# Reading a minibinder's interface with mycothiol acetyltransferase

Our starting design is a helical minibinder of 82 residues, and the modelling finds no convincing way to seat it on its target, mycothiol acetyltransferase from Actinomycetes. Every structure and binding outcome here is computed, and none is measured.

Target sequence: MSVETEVVHEATDELVEAFARLLPQLSSKAKPLDHEAVGRLTGASTNTLLAARVEGVIVGMLTLVMSPLPSGLRAHIEDVVVDTAARGHGVGKVLIDKALVLAADAGARTVDLTSRPSREAANRLYERAGFQRRESAVYRVTLD

Starting design: QSPEAIVAGVRRNARYYLERAARGLEINLYNLLYHMGGFMEKARDSPEVRRAVREMLEALAREGDEPARRLARWMLEGLDRQ

A model of the two together, with the target as the first chain:
Amino acid sequence: MSVETEVVHEATDELVEAFARLLPQLSSKAKPLDHEAVGRLTGASTNTLLAARVEGVIVGMLTLVMSPLPSGLRAHIEDVVVDTAARGHGVGKVLIDKALVLAADAGARTVDLTSRPSREAANRLYERAGFQRRESAVYRVTLD
Amino acid sequence: QSPEAIVAGVRRNARYYLERAARGLEINLYNLLYHMGGFMEKARDSPEVRRAVREMLEALAREGDEPARRLARWMLEGLDRQ
């Protein structure tokens, strides 16, 4: 049995249901996304949404963001989630490896992500995929 | 929830899916994955829950329709790697 990856181009009932299952595992405060909201995600020109499938069922997702900037094409990975029932099969690695290939093909020289230190399993995954921890701060301003 | 309550939930879910398979009805793989996510998380910390989850998956691997059998075998491999 193999894990298949694909770029998602359109909103479908299947994708909406997959988000309903997966988003709570990414963030406990995530709100459900309807078809229109999913359509906005799949239609965003800077975003490449990846899905991983086993037996035709979506078991993981990843968003690759690529932004042309004056300093070059910047690529980063957001919202990586693998269904808890699908753990132990390298699904996260398959998604990340695909994202890295796509970023390289687009001309990006680096791919960044952020991760809390407490996310030990995810951080081990990122290290296995070749990511190195950097000494950088993230500054945030809240805009109510 | 106590491990006993979680085990009861696992067995109730197993009965539901196995009864559908025995009637020749399709097993919804999305619903199966949804329920299993919580059970497999609890199986990490409880040998009792882990045994019940394994029993459920082994039964589905024998008695499910073909897509459900393949998925159950795949999840058993993941359970063994926990």
């Amino acid at each position: 049995m193999s894990v298949e990856t694909e770029v998602v181009h359109e909103a479908t009932d299947e994708l909406v249901e997959a988000f309903a299952r997966l988003l709570p595992q990414l963030s406990s405060k995530a709100k459900p996304l309807d078809h229109e909201a999913v359509g906005r995600l799949t239609g965003a020109s800077t975003n490449t949404l990846l899905a991983a499938r086993v037996e035709g069922v979506i078991v993981g997702m990843l968003t690759l963001v690529m932004s042309p900037l004056p300093s070059g094409l910047r690529a980063h990975i957001e919202d990586v989630v693998v269904d808890t029932a699908a753990r132990g099969h390298g699904v996260g690695k398959v998604l990340i490896d695909k994202a890295l290939v796509l970023a390289a093909d687009a001309g990006a020289r680096t791919v960044d992500l952020t991760s809390r230190p407490s996310r030990e399993a995810a951080n081990r995954l990122y290290e296995r995929a070749g990511f190195q921890r950097r000494e950088s701060a993230v500054y945030r301003v809240t805009l109510d | 929830q106590s491990p006993e309550a979680i085990v009861a939930g696992v067995r109730r879910n197993a009965r539901y899916y196995l009864e559908r398979a025995a009637r020749g009805l399709e097993i919804n793989l999305y619903n199966l994955l949804y329920h299993m996510g919580g059970f497999m998380e609890k199986a990490r910390d409880s040998p009792e829950v882990r045994r019940a989850v394994r029993e459920m998956l082994e039964a589905l691997a024998r008695e499910g329709d073909e897509p459900a059998r393949r998925l159950a075998r795949w999840m058993l491999e993941g359970l063994d790697r926990q």

Each variant is built on the best design so far, called the parent, and is compared with it. All replacements are in the binder.

## Y34W

Q: Would you expect Y34W to loosen the binder's hold on the target?

A: No, the predicted hold is about the same. A larger aromatic ring replaces tyrosine on the binder's helix 2, but neither version settles on the target, so we have no reliable contacts to compare. The starting design remains the parent.

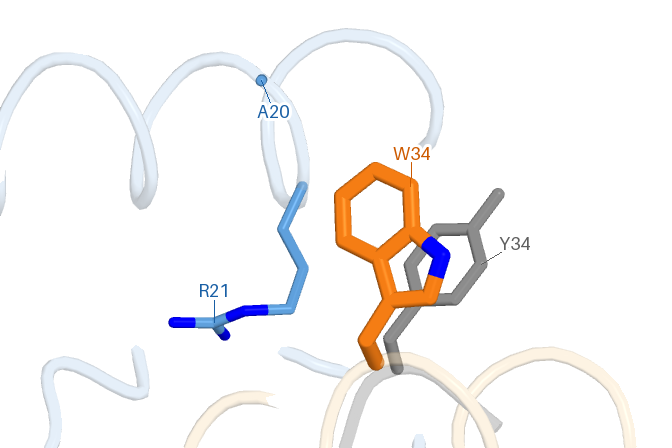
Y34W is shown with the old side chain in gray, the new one in orange, and target residues A20 and R21 in blue. In every panel, a dashed line is a polar contact in that particular model; the text counts only contacts that most of the models share.

## E77D

Q: Is it true that E77D would leave binding unaffected?

A: Yes, predicted binding is essentially unaffected. This replacement on helix 4 shortens the side chain and preserves its negative charge. The binder still lacks a definite position, and we keep the parent.

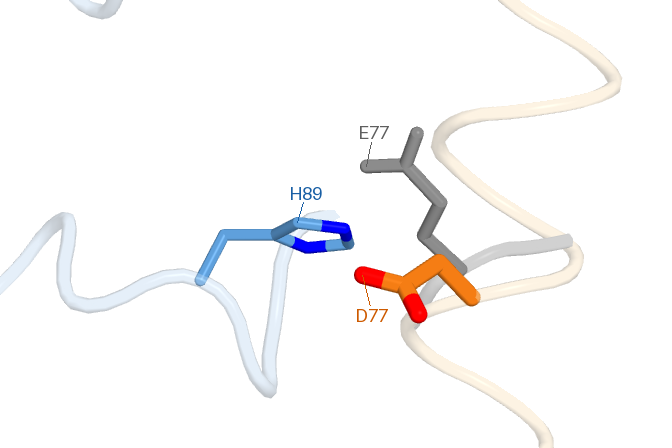
E77D is shown with the target's H89.

## E41D and R70E

Q: Would we regret ordering E41D together with R70E?

A: Probably, since predicted binding gets worse. E41D shortens an acidic side chain on helix 2, while R70E reverses a charge on helix 4. Neither design docks reliably, so contacts cannot explain the drop, and we cannot assign it to either replacement. Both are discarded.

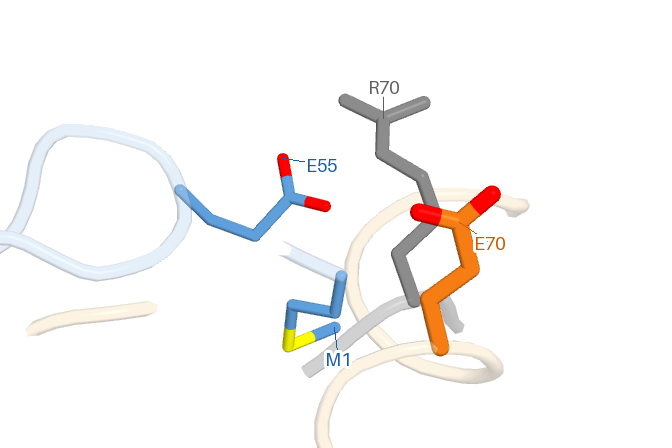
R70E is shown with the target's M1 and E55.

## L33F and Y34W

Q: Which better describes the variant with L33F and Y34W: a stronger binder than the parent, or a weaker one?

A: A stronger one, by prediction. The binder now takes up a defined position. From helix 2, F33 rests against the target's strand residues V57 and V59 and its helical A85, a nonpolar patch well suited to a phenyl ring. Next door, W34 lies against the target's A20 and R21.

Since Y34W alone makes no apparent difference, L33F seems necessary for the gain, though it may need W34 beside it. Both go into the new parent.

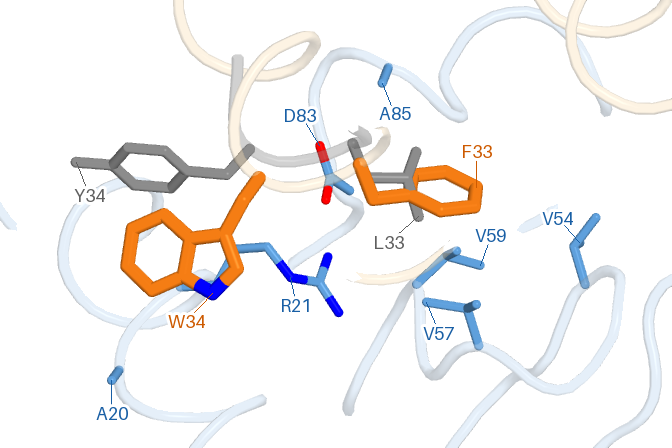
L33F and Y34W are shown with target residues including A20, R21, V57, V59 and A85.

## F33E

Q: What is your verdict on F33E: a help, a hindrance, or neither?

A: A large hindrance to predicted binding. The parent's ring covers the target's V57, V59 and A85, whereas the glutamate variant has no dependable placement. A carboxylate would probably pay heavily to leave water for such nonpolar company. F33 stays.

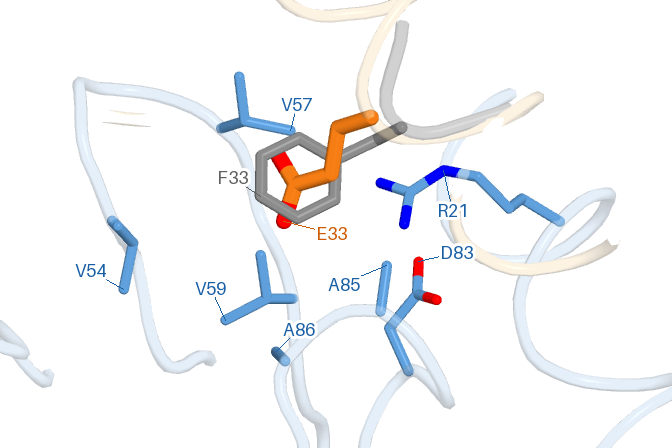
F33E is laid onto the parent's pose, with target residues including V57, V59 and A85.

## R70I

Q: Which label fits R70I: beneficial, detrimental, or neutral?

A: Detrimental, with a steep fall in computed binding. The binder's R70, on helix 4, forms a salt bridge with E55 in a target loop. Isoleucine has neither the charge nor the reach to do this, and the variant no longer docks clearly. We infer that the charge pair helps position the binder, and we keep R70.

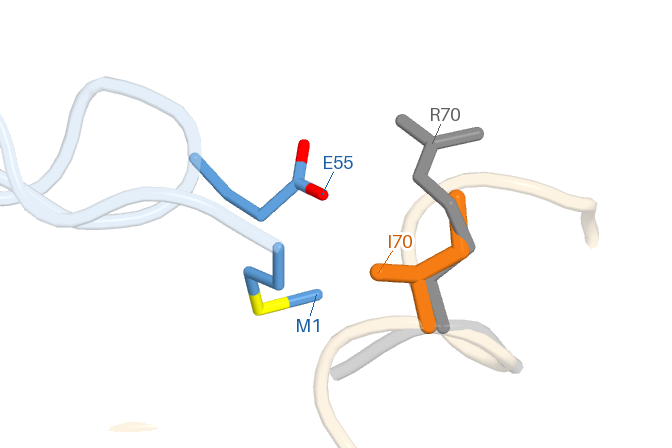
R70I is laid onto the parent's pose beside the target's M1 and E55.

## E77M

Q: Would you expect E77M to loosen the binder's grip?

A: Yes, the modelled grip loosens. The binder's E77 only grazes the target's H89, yet with methionine the whole placement becomes uncertain. So faint a contact does little to explain the loss. E77 is retained.

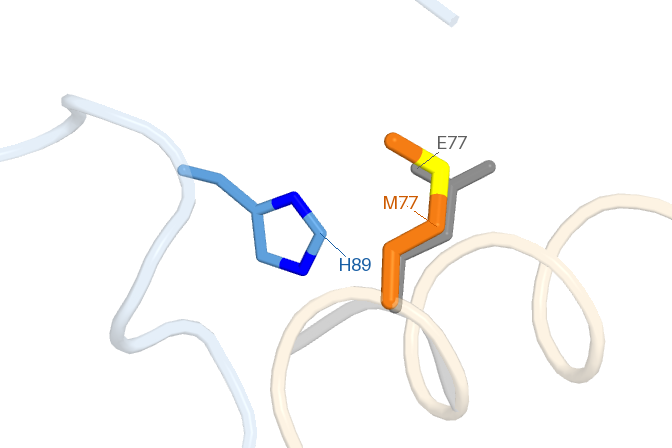
E77M is shown with the target's H89.

## W74E

Q: Is it true that W74E would make no difference to binding?

A: No, binding is predicted to drop sharply. From helix 4, the binder's W74 nestles among the target's M1, V54, A86 and H89, and also makes a backbone hydrogen bond with that histidine. With glutamate, no clear binding arrangement emerges. A smaller, charged side chain probably cannot stand in for the broad indole ring, and the parent stands.

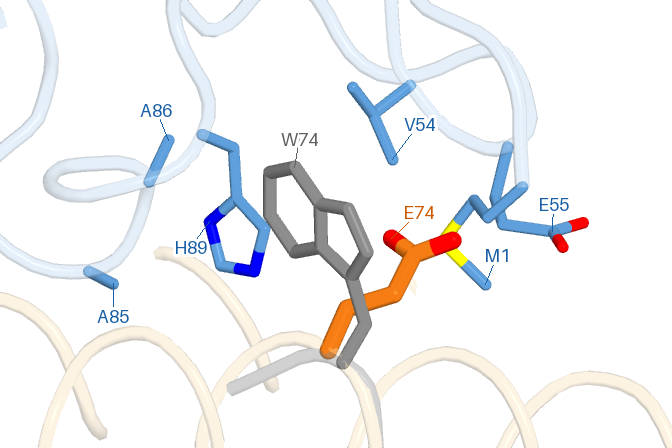
W74E is laid onto the parent's pose, with target residues including M1, V54, A86 and H89.

## W74R

Q: Is W74R a replacement we would regret ordering?

A: Probably, as computed binding is far worse. Arginine is long and positive, but it too leaves the binder without a settled position. Since both charges fare badly, the likely problem is losing tryptophan's fit against the target's M1, V54, A86 and H89. We keep W74.

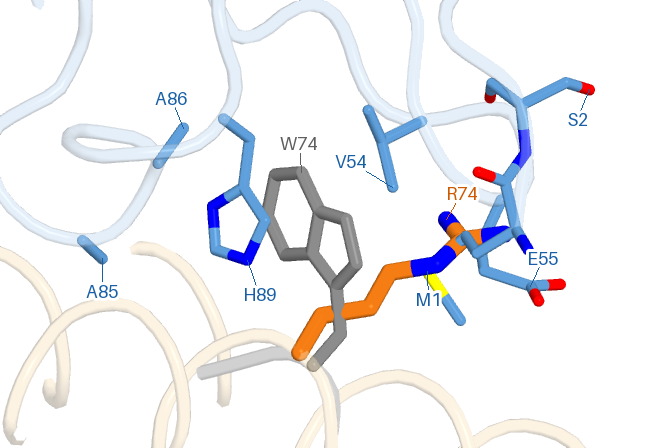
W74R is laid onto the parent's pose, with target residues including M1, V54, E55 and H89.

## F33H

Q: Is the F33H variant a stronger binder than the parent, or a weaker one?

A: A much weaker one, the prediction says. Histidine preserves a flat ring where phenylalanine meets the target's V57, V59 and A85, but it is smaller and more polar, and the docking becomes unreliable. Taken with F33E, this suggests that the patch needs a hydrophobic partner. F33 remains.

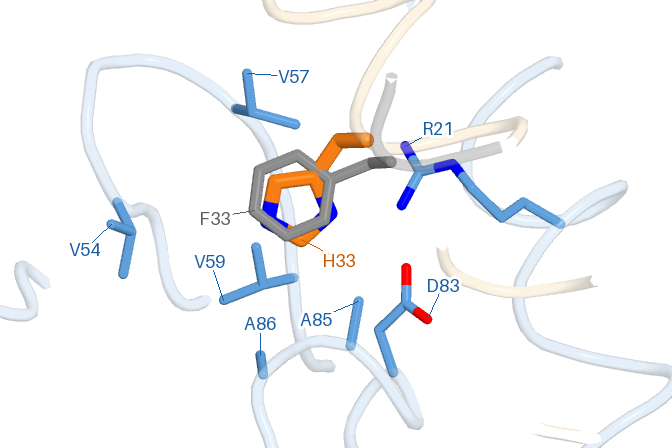
F33H is shown with target residues including V57, V59 and A85.

## G37L and G78Q

Q: How would you judge G37L with G78Q: a help, a hindrance, or neither?

A: A severe hindrance in the modelling. On helix 2, G37 skims the target's D83, T84 and A85, while G78 on helix 4 brushes the target's loop at R87, G88 and H89. With both enlarged, the binder finds no secure seat. The glycines may allow a close approach that side chains would obstruct, although we cannot tell whether one or both matter. Neither replacement is kept.

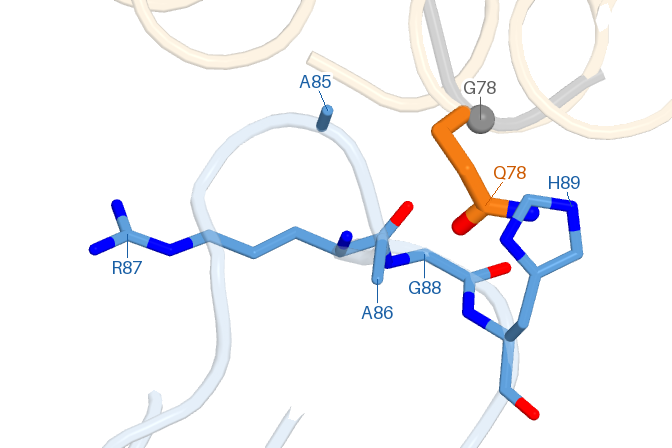
G78Q is laid onto the parent's pose, with target residues including R87, G88 and H89.

## Y30S

Q: Would you label Y30S beneficial, detrimental, or neutral?

A: Beneficial, with a large predicted gain. The binder's Y30, on helix 2, leans on the target's E17 and V57 and hydrogen bonds to the backbone of E17. Serine retains only a glancing contact with V57. Elsewhere, however, the binder's W74 gains packing against the target's V91.

Perhaps the bulky tyrosine makes its own contacts at the expense of a better overall fit. Notice that a residue can look useful and still be worth replacing. This variant becomes the parent.

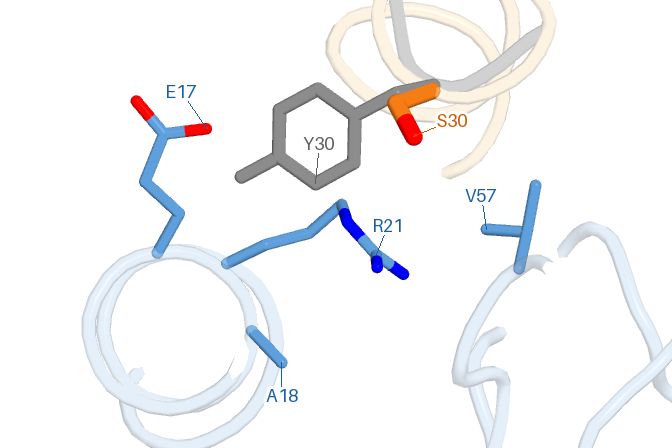
Y30S is shown with the target's E17, A18, R21 and V57.

## W74S

Q: Would you expect W74S to loosen the hold on the target?

A: Yes, the predicted hold loosens greatly. In this parent, W74 touches the target's V91 as well as M1, V54, A86 and H89. Serine would presumably leave much of that space empty, and the variant cannot be placed with confidence. Acidic, basic and small polar replacements all point toward a need for a large, mostly nonpolar side chain. W74 stays.

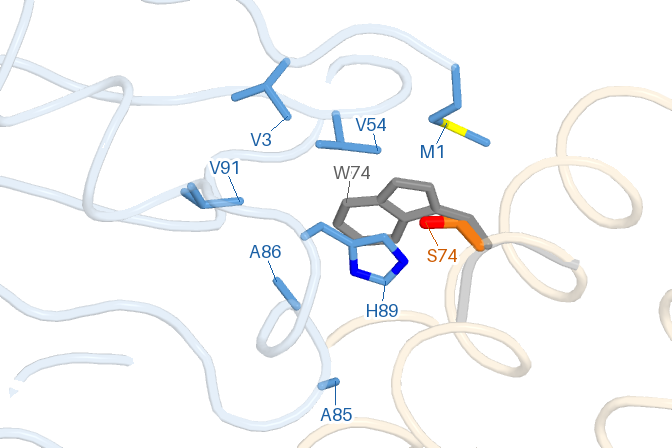
W74S is laid onto the parent's pose, with target residues including M1, V54, A86, H89 and V91.

## M40F

Q: Is it true that M40F would leave binding as it is?

A: No, computed binding rises substantially. Methionine and phenylalanine at this helix 2 position both sit against the target's T84 and A85, so the partners alone do not explain the gain. The stiffer, flatter ring may cover them better. The binder's L71 also comes to rest against the target's E55, which suggests a small adjustment in the fit. F40 joins the parent.

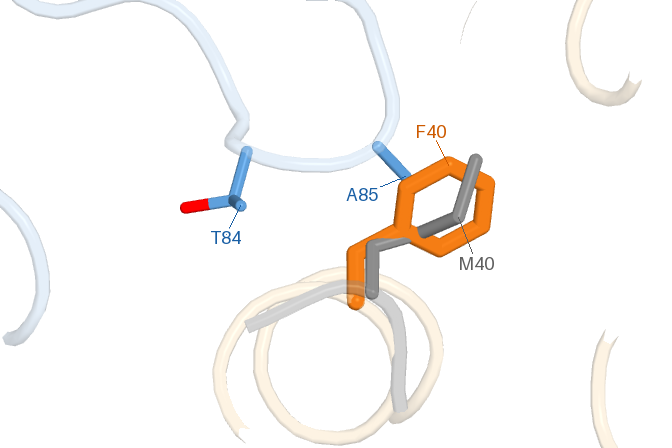
M40F is shown with the target's T84 and A85.

## L29F

Q: As far as binding goes, would we be sorry to order L29F?

A: Probably, because predicted binding is much worse. On helix 2, L29 makes only light contact with the target's E55 and V57, while phenylalanine presses against E55. Meanwhile, packing is lost between binder F33 and target D83, binder R70 and target E55, and binder W74 and target V91. The ring may act as a wedge, easing other residues away from their partners. We keep L29.

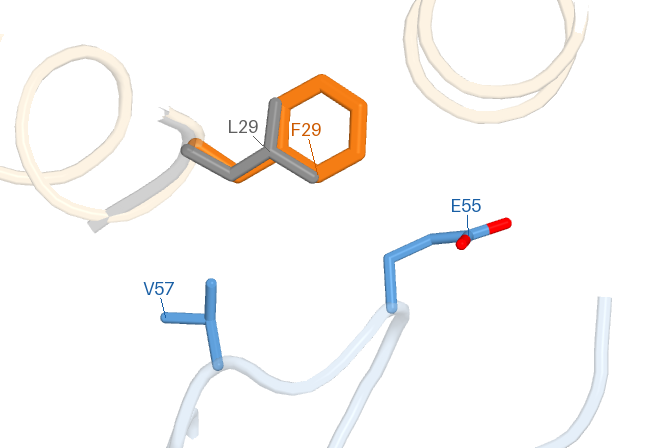
L29F is shown with the target's E55 and V57.

## Q82K

Q: Which describes the Q82K variant: stronger than the parent, or weaker?

A: Weaker, according to the prediction. Q82, in the loop at the binder's C-terminus, just reaches the target's T84, and lysine finds no consistent partner. Losing such a marginal contact hardly accounts for the decline, so the cause is unclear. Q82 is retained.

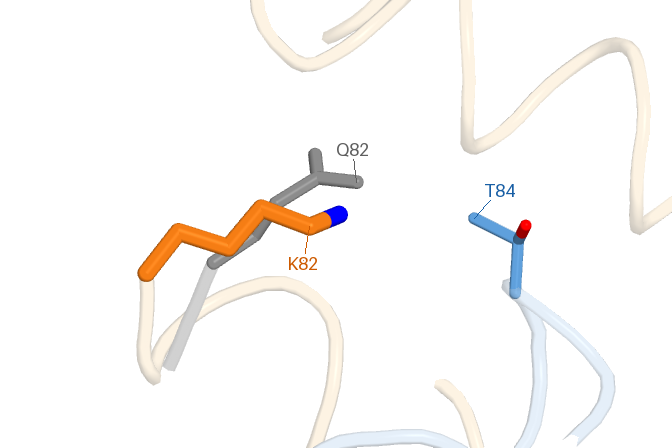
Q82K is shown with the target's T84.

## The final design

The best design overall is the M40F variant, which carries Y30S, L33F, Y34W and M40F. It is predicted to bind far better than the starting design, and its interface is modelled with confidence.

Final sequence: QSPEAIVAGVRRNARYYLERAARGLEINLSNLFWHMGGFFEKARDSPEVRRAVREMLEALAREGDEPARRLARWMLEGLDRQ

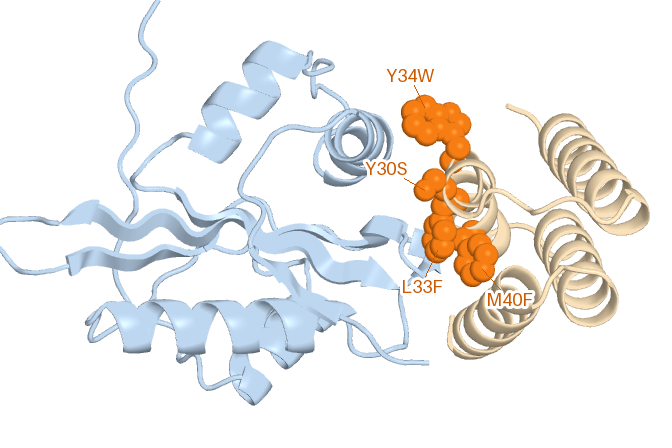
The whole final complex is shown with the target in pale blue, the binder in pale orange, and the side chains that differ from the start as orange spheres.

## What this target wants from a binder

The predictions favor large, mostly nonpolar rings presented by helices 2 and 4. The binder's F33 covers the target's V57, V59 and A85 and also meets R21 and D83. The binder's W74 fits among the target's M1, V54, A86, H89 and V91. A phenylalanine at binder position 40 suits the target's T84 and A85, and W34 lies on the target's A20 and R21, though its separate contribution is unproven.

Around these rings, the predictions favor a long, positive side chain at binder position 70, where arginine pairs with the target's E55. The binder's L71 rests on that same glutamate, and its R81 packs against the target's G88 and hydrogen bonds to its backbone, but neither position is tested by a replacement.

They also favor leaving room, with a small serine at binder position 30, leucine over phenylalanine at 29, and glycines at 37 and 78, which are tested only as a pair. For predicted binding, the changes to avoid are polar or charged replacements for F33 and W74, loss of the arginine at 70, and added bulk that may prop the surfaces apart. Even lightly touching positions deserve care, since both E77M and Q82K weaken the modelled hold.